Engineer: What is the target?

Analyst: Protein LURP-one-related 11-like, from asterids, possibly just one domain of it. The structures and binding changes are a model's predictions, not measurements.

Engineer: The target sequence is: GCTVYDSKGQIVYRIDNYNIKRSKEVHLMDSNGRVLFSIRNRKVPVFGHWDGYKWNYEGVTSKEIPWFQVKKIHNVLRGDNMNYYNVILGCNQAEANCYNIILGTTSIKIVTQAGRLVAEVKQKQATSGVLFGSDVLTLVVEPHVDHSLVMALVTVCGLIHHKI

The starting nanobody, numbered sequentially, is: QVQLQESGGGLVQAGGSLRLSCAVSGITISRAMMYWYRQAPGKQRELVAIIAIGGITKYADSAKGRFTISRDNTKNTVYLQMDNLKPEDTAVYYCNALSVYGDYWGQGTQVTVSS

The two are predicted to dock like this:
Amino acid sequence: GCTVYDSKGQIVYRIDNYNIKRSKEVHLMDSNGRVLFSIRNRKVPVFGHWDGYKWNYEGVTSKEIPWFQVKKIHNVLRGDNMNYYNVILGCNQAEANCYNIILGTTSIKIVTQAGRLVAEVKQKQATSGVLFGSDVLTLVVEPHVDHSLVMALVTVCGLIHHKI
Amino acid sequence: QVQLQESGGGLVQAGGSLRLSCAVSGITISRAMMYWYRQAPGKQRELVAIIAIGGITKYADSAKGRFTISRDNTKNTVYLQMDNLKPEDTAVYYCNALSVYGDYWGQGTQVTVSS
């Protein structure tokens, strides 16, 4: 599992694997353990595809239509060591938005189709060139963006790095 | 039911051109990410081109400057114009759509480029 903290050290999200036998599913939860999103890897490994399903306050989700989908893009923006993913948002959202995820070894950027930054994850650095744990990361989100959606997308990136 | 049908493949000499079409039914292509992939014998399926919702296009390095993806939303059809073809472009070409409803694939069309 993984726990996410705010700048004051308070828990804001929890991430747990519910990978039992024939399915791998990850839950993004709030600090009270309420499930916000369920995330699944599709069994089409050649293409790298993840579905996200939103849960309501009553603990119910429709697993018929994903709230978002993440699909890997290979060899399109070659010339750097970054991996690129398309994100498509479900029709239940106010507008049909698409994002791109640009995934580096230690960095995650979520951008609009036009390239405008929406959110960024950076590795926290110590002074004098010493890194304090490669797992300590800072997430910066633009003020008008759904933070739980952004965190769900960052969760997908964590699964990609761990799985690959 | 969603259906993607590719056409326009065939045999062409190196340096020649082909235009592939992907006719789509069951979903609206203006609300989908549309892709062309290809698969040569003995190789993994690889991305060739993307046309995103809103019309932004992107290309694999092997396709840049030679291939053009486009769409006609009134005909619900996506195209791949392939110019200056090379023997290494020989492959089965697949249309792919990613929508809020699912990830859909066509059956593919064979392109063979002779030297």

Where does it sit?

Analyst: Across target strands bearing His49, Gln69, Lys71, Asn86 and Ile88, and loops bearing Ile73, Gly90 and Gln113. Each mutant is compared with its parent, the best design so far.

Engineer: Is Val100Arg with Asp103Pro expected to increase affinity?

Analyst: No, a large decrease is expected. In CDR3, Val100 packs against target Ile88 and Gly90, while Asp103 hydrogen-bonds to target His49 and salt-bridges Lys71. The mutant has no reliable pose. Proline cannot supply that bridge, though either mutation could be responsible.

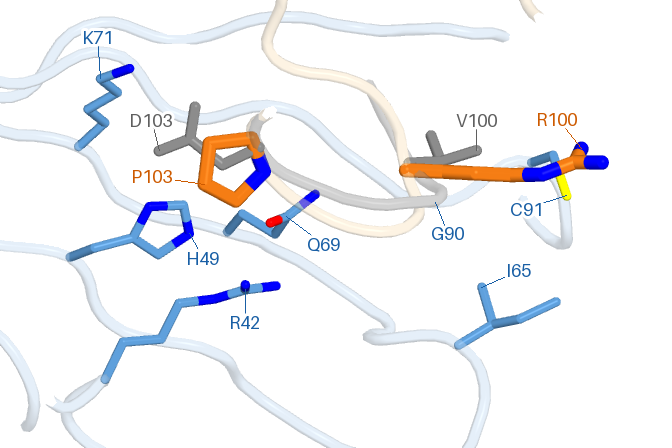
Val100Arg and Asp103Pro on the parent's pose near target His49, Lys71 and Gly90, with old side chains gray, new ones orange and target residues blue. The close-ups each come from a single predicted structure, whose polar contacts are dashed; only those that persist from model to model count as bonds in the text.

Engineer: If we make Ile56Glu and Leu98Arg, do we lose affinity?

Analyst: Yes, predicted affinity falls. Ile56 in CDR2 touches target Gln113, and Leu98 in CDR3 rests against target Gln69, Lys71 and Ile88. The mutant's placement is uncertain; charges may suit these packing positions poorly.

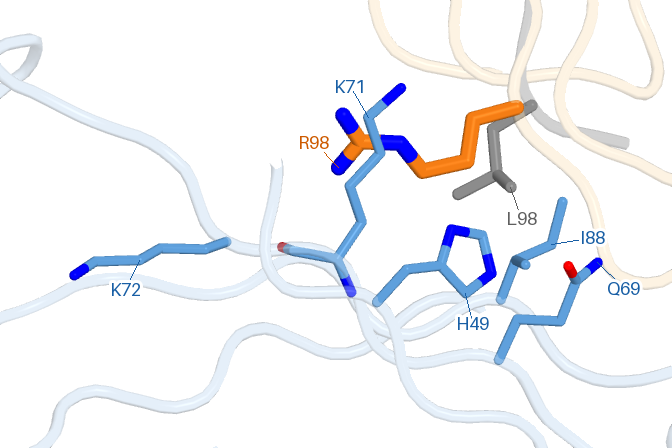
Leu98Arg on the parent's pose, with target Gln69, Lys71 and Ile88.

Engineer: What verdict would you give Ser99Thr?

Analyst: Unfavourable; modelled binding goes down. Ser99 in CDR3 hydrogen-bonds through its backbone to target Gln69. Threonine yields no dependable pose, perhaps because its branching disturbs the loop.

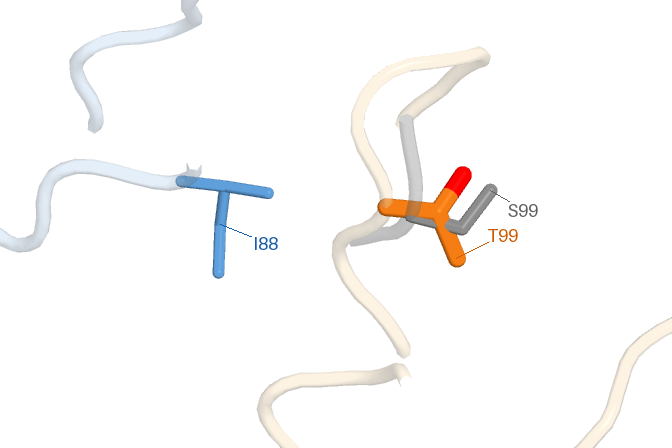
Ser99Thr with target Ile88.

Engineer: Should Tyr35Asp raise affinity?

Analyst: No, a steep drop is predicted. Tyr35 in CDR1 lies against target Lys71 and hydrogen-bonds to Asn86. Aspartate is probably too short for either job, and no convincing complex emerges.

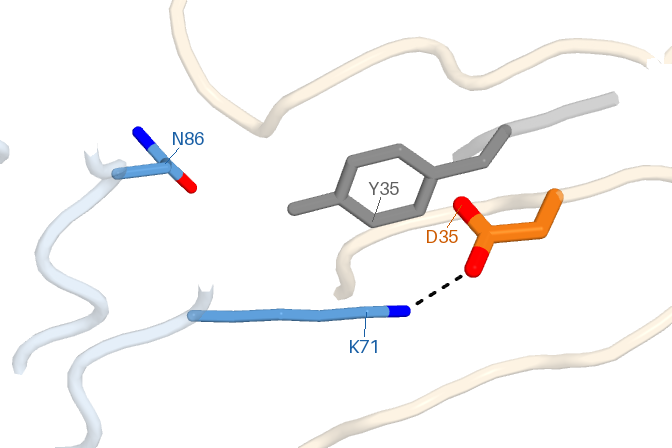
Tyr35Asp with target Lys71 and Asn86.

Engineer: Does Asn96Gln cost affinity?

Analyst: Yes, a great deal in the prediction. Asn96 in CDR3 hydrogen-bonds to target Lys71. Glutamine keeps the amide but leaves the pose unresolved, suggesting that length matters.

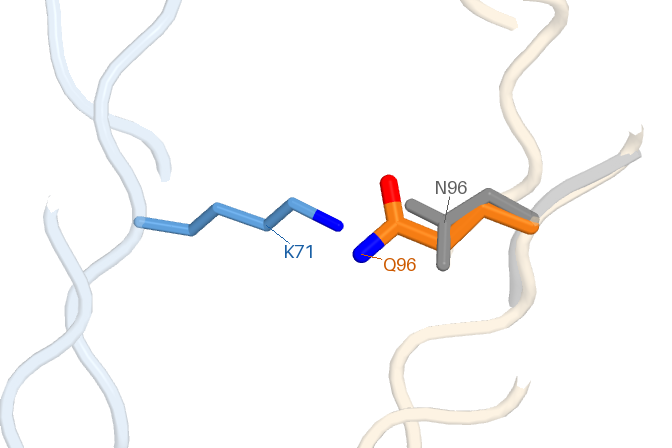
Asn96Gln on the parent's pose, with target Lys71.

Engineer: How do you judge Ala52Phe with Lys58Leu?

Analyst: Very favourable; predicted binding rises sharply. In CDR2, Ala52 only grazes target Gln113, whereas phenylalanine packs against it. Lys58 just brushes target Leu77, whereas leucine meets Ile73 and Val76. Added nonpolar contact probably helps, though the credit cannot be divided. This mutant becomes the parent.

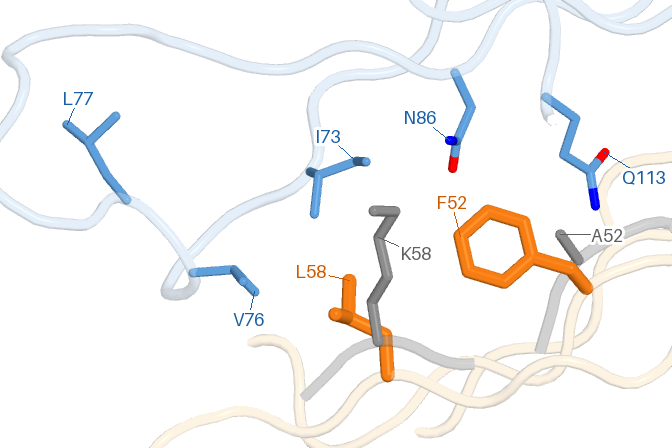
Lys58Leu and Ala52Phe with target Ile73, Val76, Leu77 and Gln113.

Engineer: Are Ile50Thr and Tyr59Phe expected to strengthen binding?

Analyst: No, a decrease is expected. In CDR2, threonine loses Ile50's contact with target Ile73, although binder Leu47 now packs there. Tyr59 has no stable contact, and phenylalanine only skims target Val76. The lost isoleucine packing is a plausible cause, though it isn't isolated.

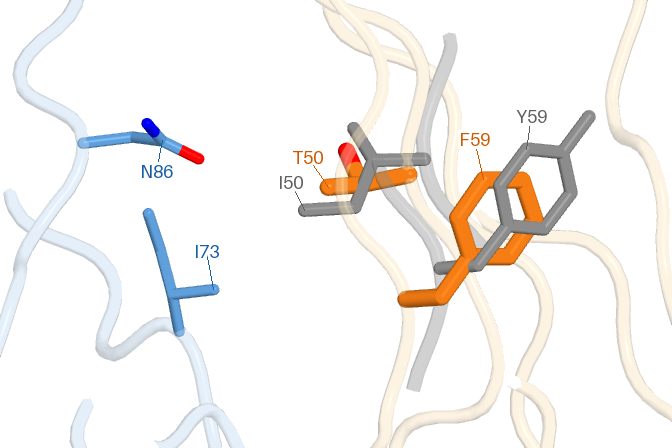
Ile50Thr and Tyr59Phe with target Ile73 and Asn86.

Engineer: Do we lose affinity with Leu98Tyr?

Analyst: Yes, computed affinity falls steeply, and the pose is uncertain. A long, rigid side chain may fit poorly where leucine nestles among target Gln69, Lys71 and Ile88.

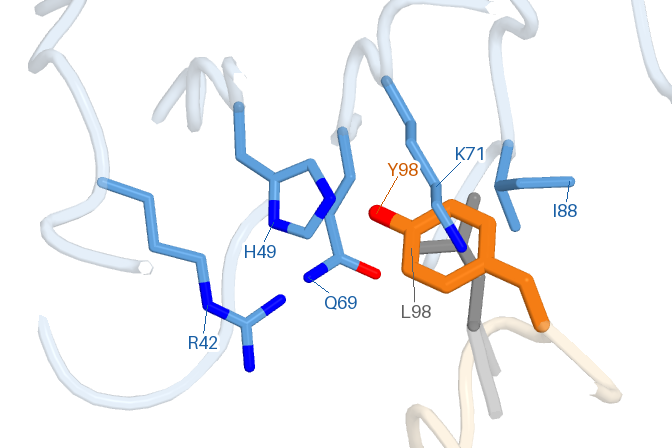
Leu98Tyr with target His49, Gln69, Lys71 and Ile88.

Engineer: What is your verdict on Leu58Trp?

Analyst: Strongly unfavourable for predicted binding. Leucine sits against target Ile73 and Val76, while tryptophan gives no trustworthy pose. Its rings may be too bulky for that patch.

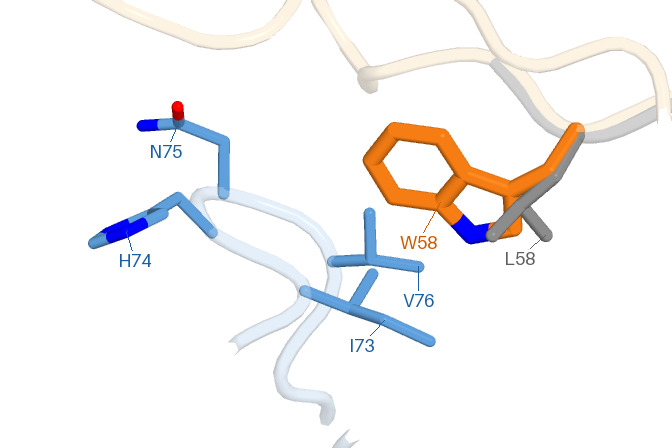
Leu58Trp on the parent's pose, with target Ile73, His74, Asn75 and Val76.

Engineer: Should Ala32Ser increase affinity?

Analyst: Yes, an increase is expected. Neither residue at this CDR1 position touches the target consistently. Elsewhere, framework Ala60 gains packing against target Asn75, and binder Asp61 forms a backbone-to-backbone hydrogen bond with it. The contacts don't reveal how serine brings this about. It is carried into the new parent.

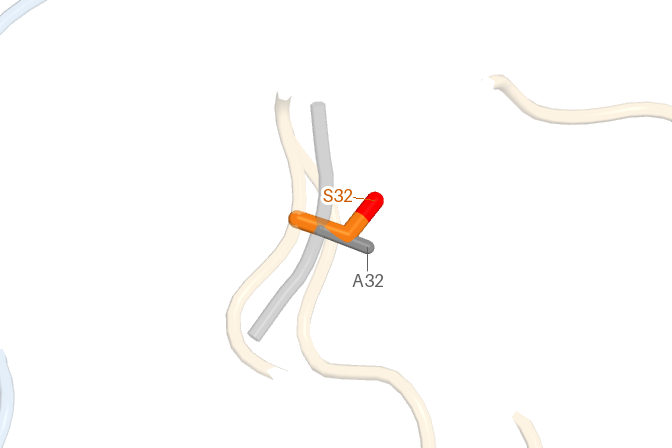
Ala32Ser, with no target residue close enough to draw.

Engineer: If we combine Asn96Asp and Leu98Phe, does affinity drop?

Analyst: Yes, the predicted drop is large. Aspartate turns the hydrogen bond to target Lys71 into a salt bridge, and phenylalanine adds target His49 and Asn86 to leucine's partners. Binder Met33, Val100 and Asp103 also gain contacts. However, framework Tyr37 loses target Val46 and Lys71, and binder Arg45 loses target Pro45. Those losses may outweigh the gains.

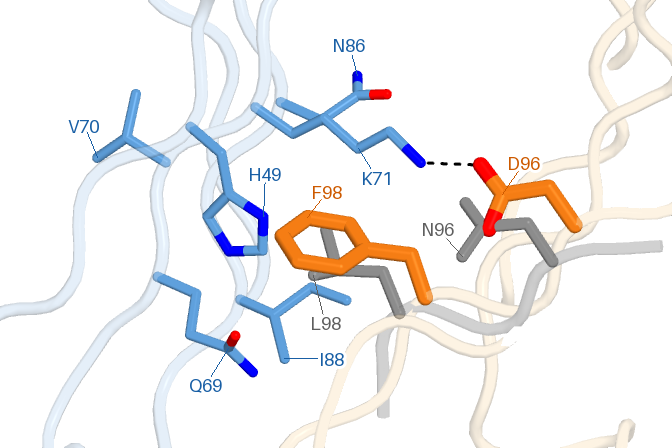
Leu98Phe and Asn96Asp with target His49, Gln69, Lys71, Asn86 and Ile88.

Engineer: How would you rate Asn96Trp?

Analyst: Very unfavourable; modelled binding plunges, with no settled pose. Tryptophan lacks the amide oxygen that can accept a hydrogen bond from target Lys71, and probably crowds the spot.

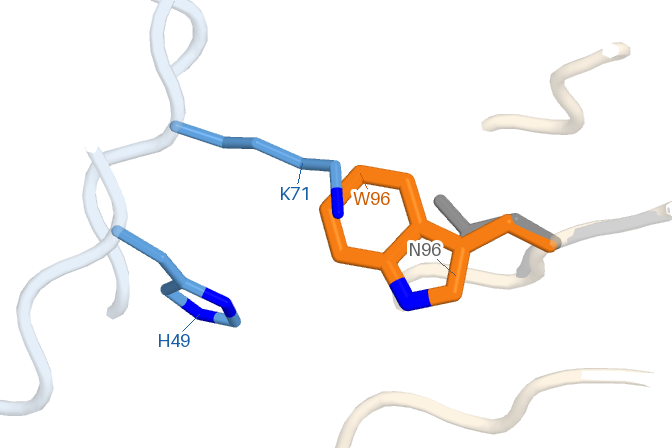
Asn96Trp on the parent's pose, with target His49 and Lys71.

Engineer: Is Leu98Ile expected to improve affinity?

Analyst: No, a large decrease is expected, and the binder cannot be placed reliably. Isoleucine matches leucine's size but branches nearer the backbone, so packing against target Gln69, Lys71 and Ile88 seems to depend on shape.

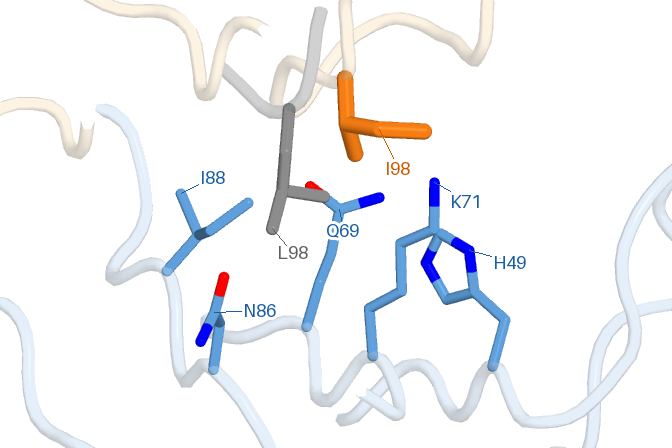
Leu98Ile with target Gln69, Lys71 and Ile88.

Engineer: Do Ile50Val and Val100Ile cost affinity?

Analyst: Yes, predicted affinity falls a long way. Ile50 contacts target Ile73. Val100 packs against target Ile88, Gly90 and Cys91, and shares a backbone hydrogen bond with Cys91. The mutant's pose is unclear. One side chain shrinks and the other grows, and either could spoil a close fit.

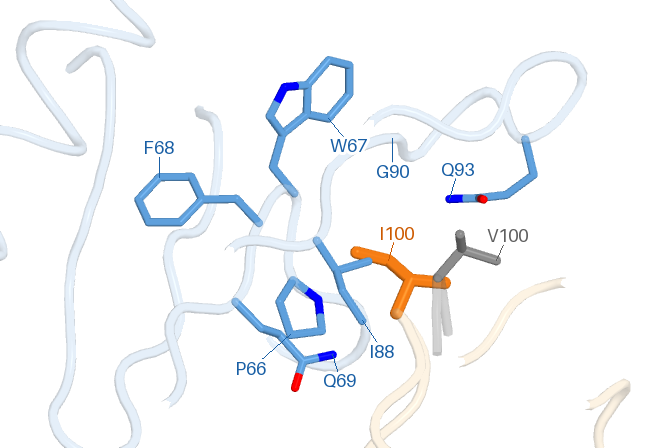
Val100Ile with target Gln69, Ile88 and Gly90.

Engineer: What verdict do Arg31Gln and Leu98Gly get?

Analyst: Strongly unfavourable; computed binding goes down and the pose changes. In CDR1, Arg31 lightly touches target Ile88 and Ala96, while glutamine holds no contact. Glycine leaves leucine's site and merely brushes target Lys109, Leu117 and Glu120. Losing leucine may remove an anchor, though Arg31Gln could contribute.

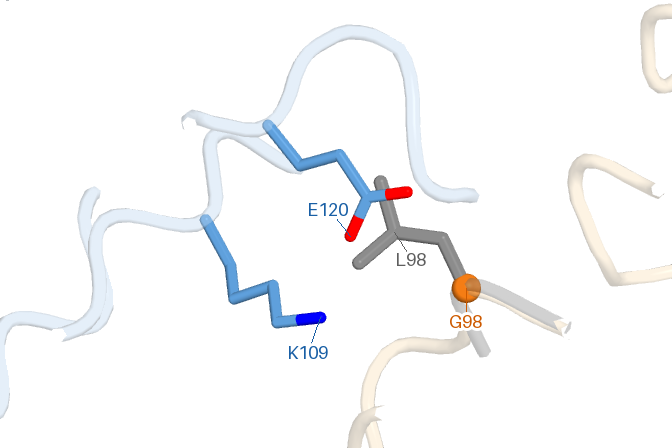
Leu98Gly with the parent laid onto the mutant's pose, near target Lys109 and Glu120.

Engineer: Should Leu58Phe with Asp103Gln raise affinity?

Analyst: No, a large decrease is predicted, without a credible pose. Leu58 packs against target Ile73 and Val76. Asp103 touches target His49, bonds through its backbone to Gln69 and salt-bridges Lys71. Added bulk, lost charge or both could explain it.

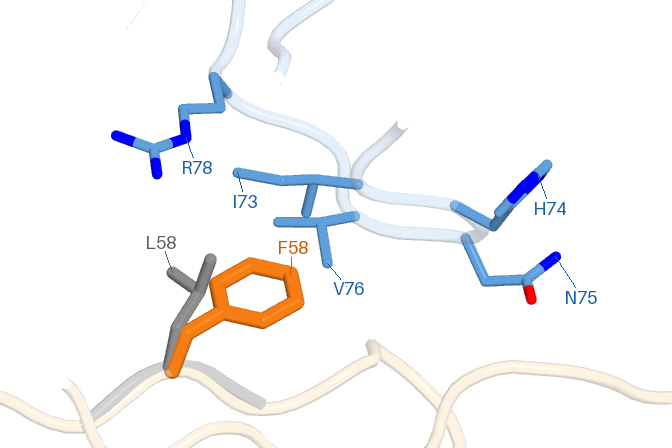
Leu58Phe on the parent's pose, with target Ile73, Asn75 and Val76.

Engineer: Which design is best overall?

Analyst: The one carrying Ala32Ser, Ala52Phe and Lys58Leu. Its predicted binding is far better than the starting design's, with moderate confidence in the interface.

Its sequence is: QVQLQESGGGLVQAGGSLRLSCAVSGITISRSMMYWYRQAPGKQRELVAIIFIGGITLYADSAKGRFTISRDNTKNTVYLQMDNLKPEDTAVYYCNALSVYGDYWGQGTQVTVSS

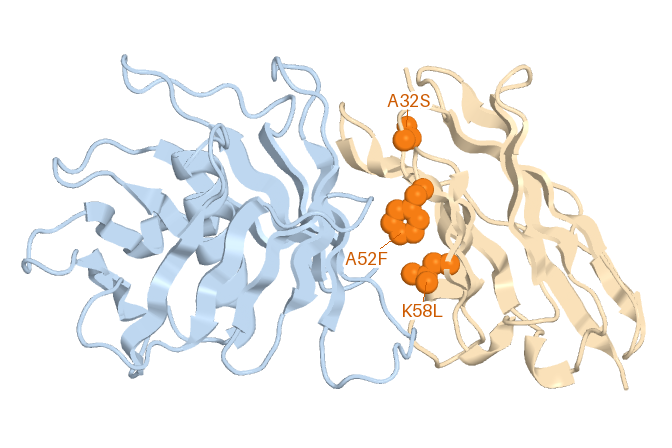
The final complex, with the target pale blue, the binder pale orange and the mutated side chains as orange spheres.

Engineer: What does this target want from a binder?

Analyst: The predictions favor a close fit around target Lys71: aromatic Tyr35, the short amide of Asn96, Leu98 with its particular branching, and probably acidic Asp103. Small Ser99 and Val100 suit the neighbouring stretch of CDR3.

They also favor aliphatic Ile50 and Leu58 against the target's Ile73 loop, together with aromatic Phe52 against target Gln113. Ser32 helps, apparently indirectly. Framework contacts with target Pro45, Val46 and Asn75 look worth preserving.

They argue against larger side chains at binder position 96, aromatics at 58 and 98, and aspartate at 35. Even conservative swaps in CDR3 are predicted to weaken binding, and a new salt bridge does not guarantee a gain.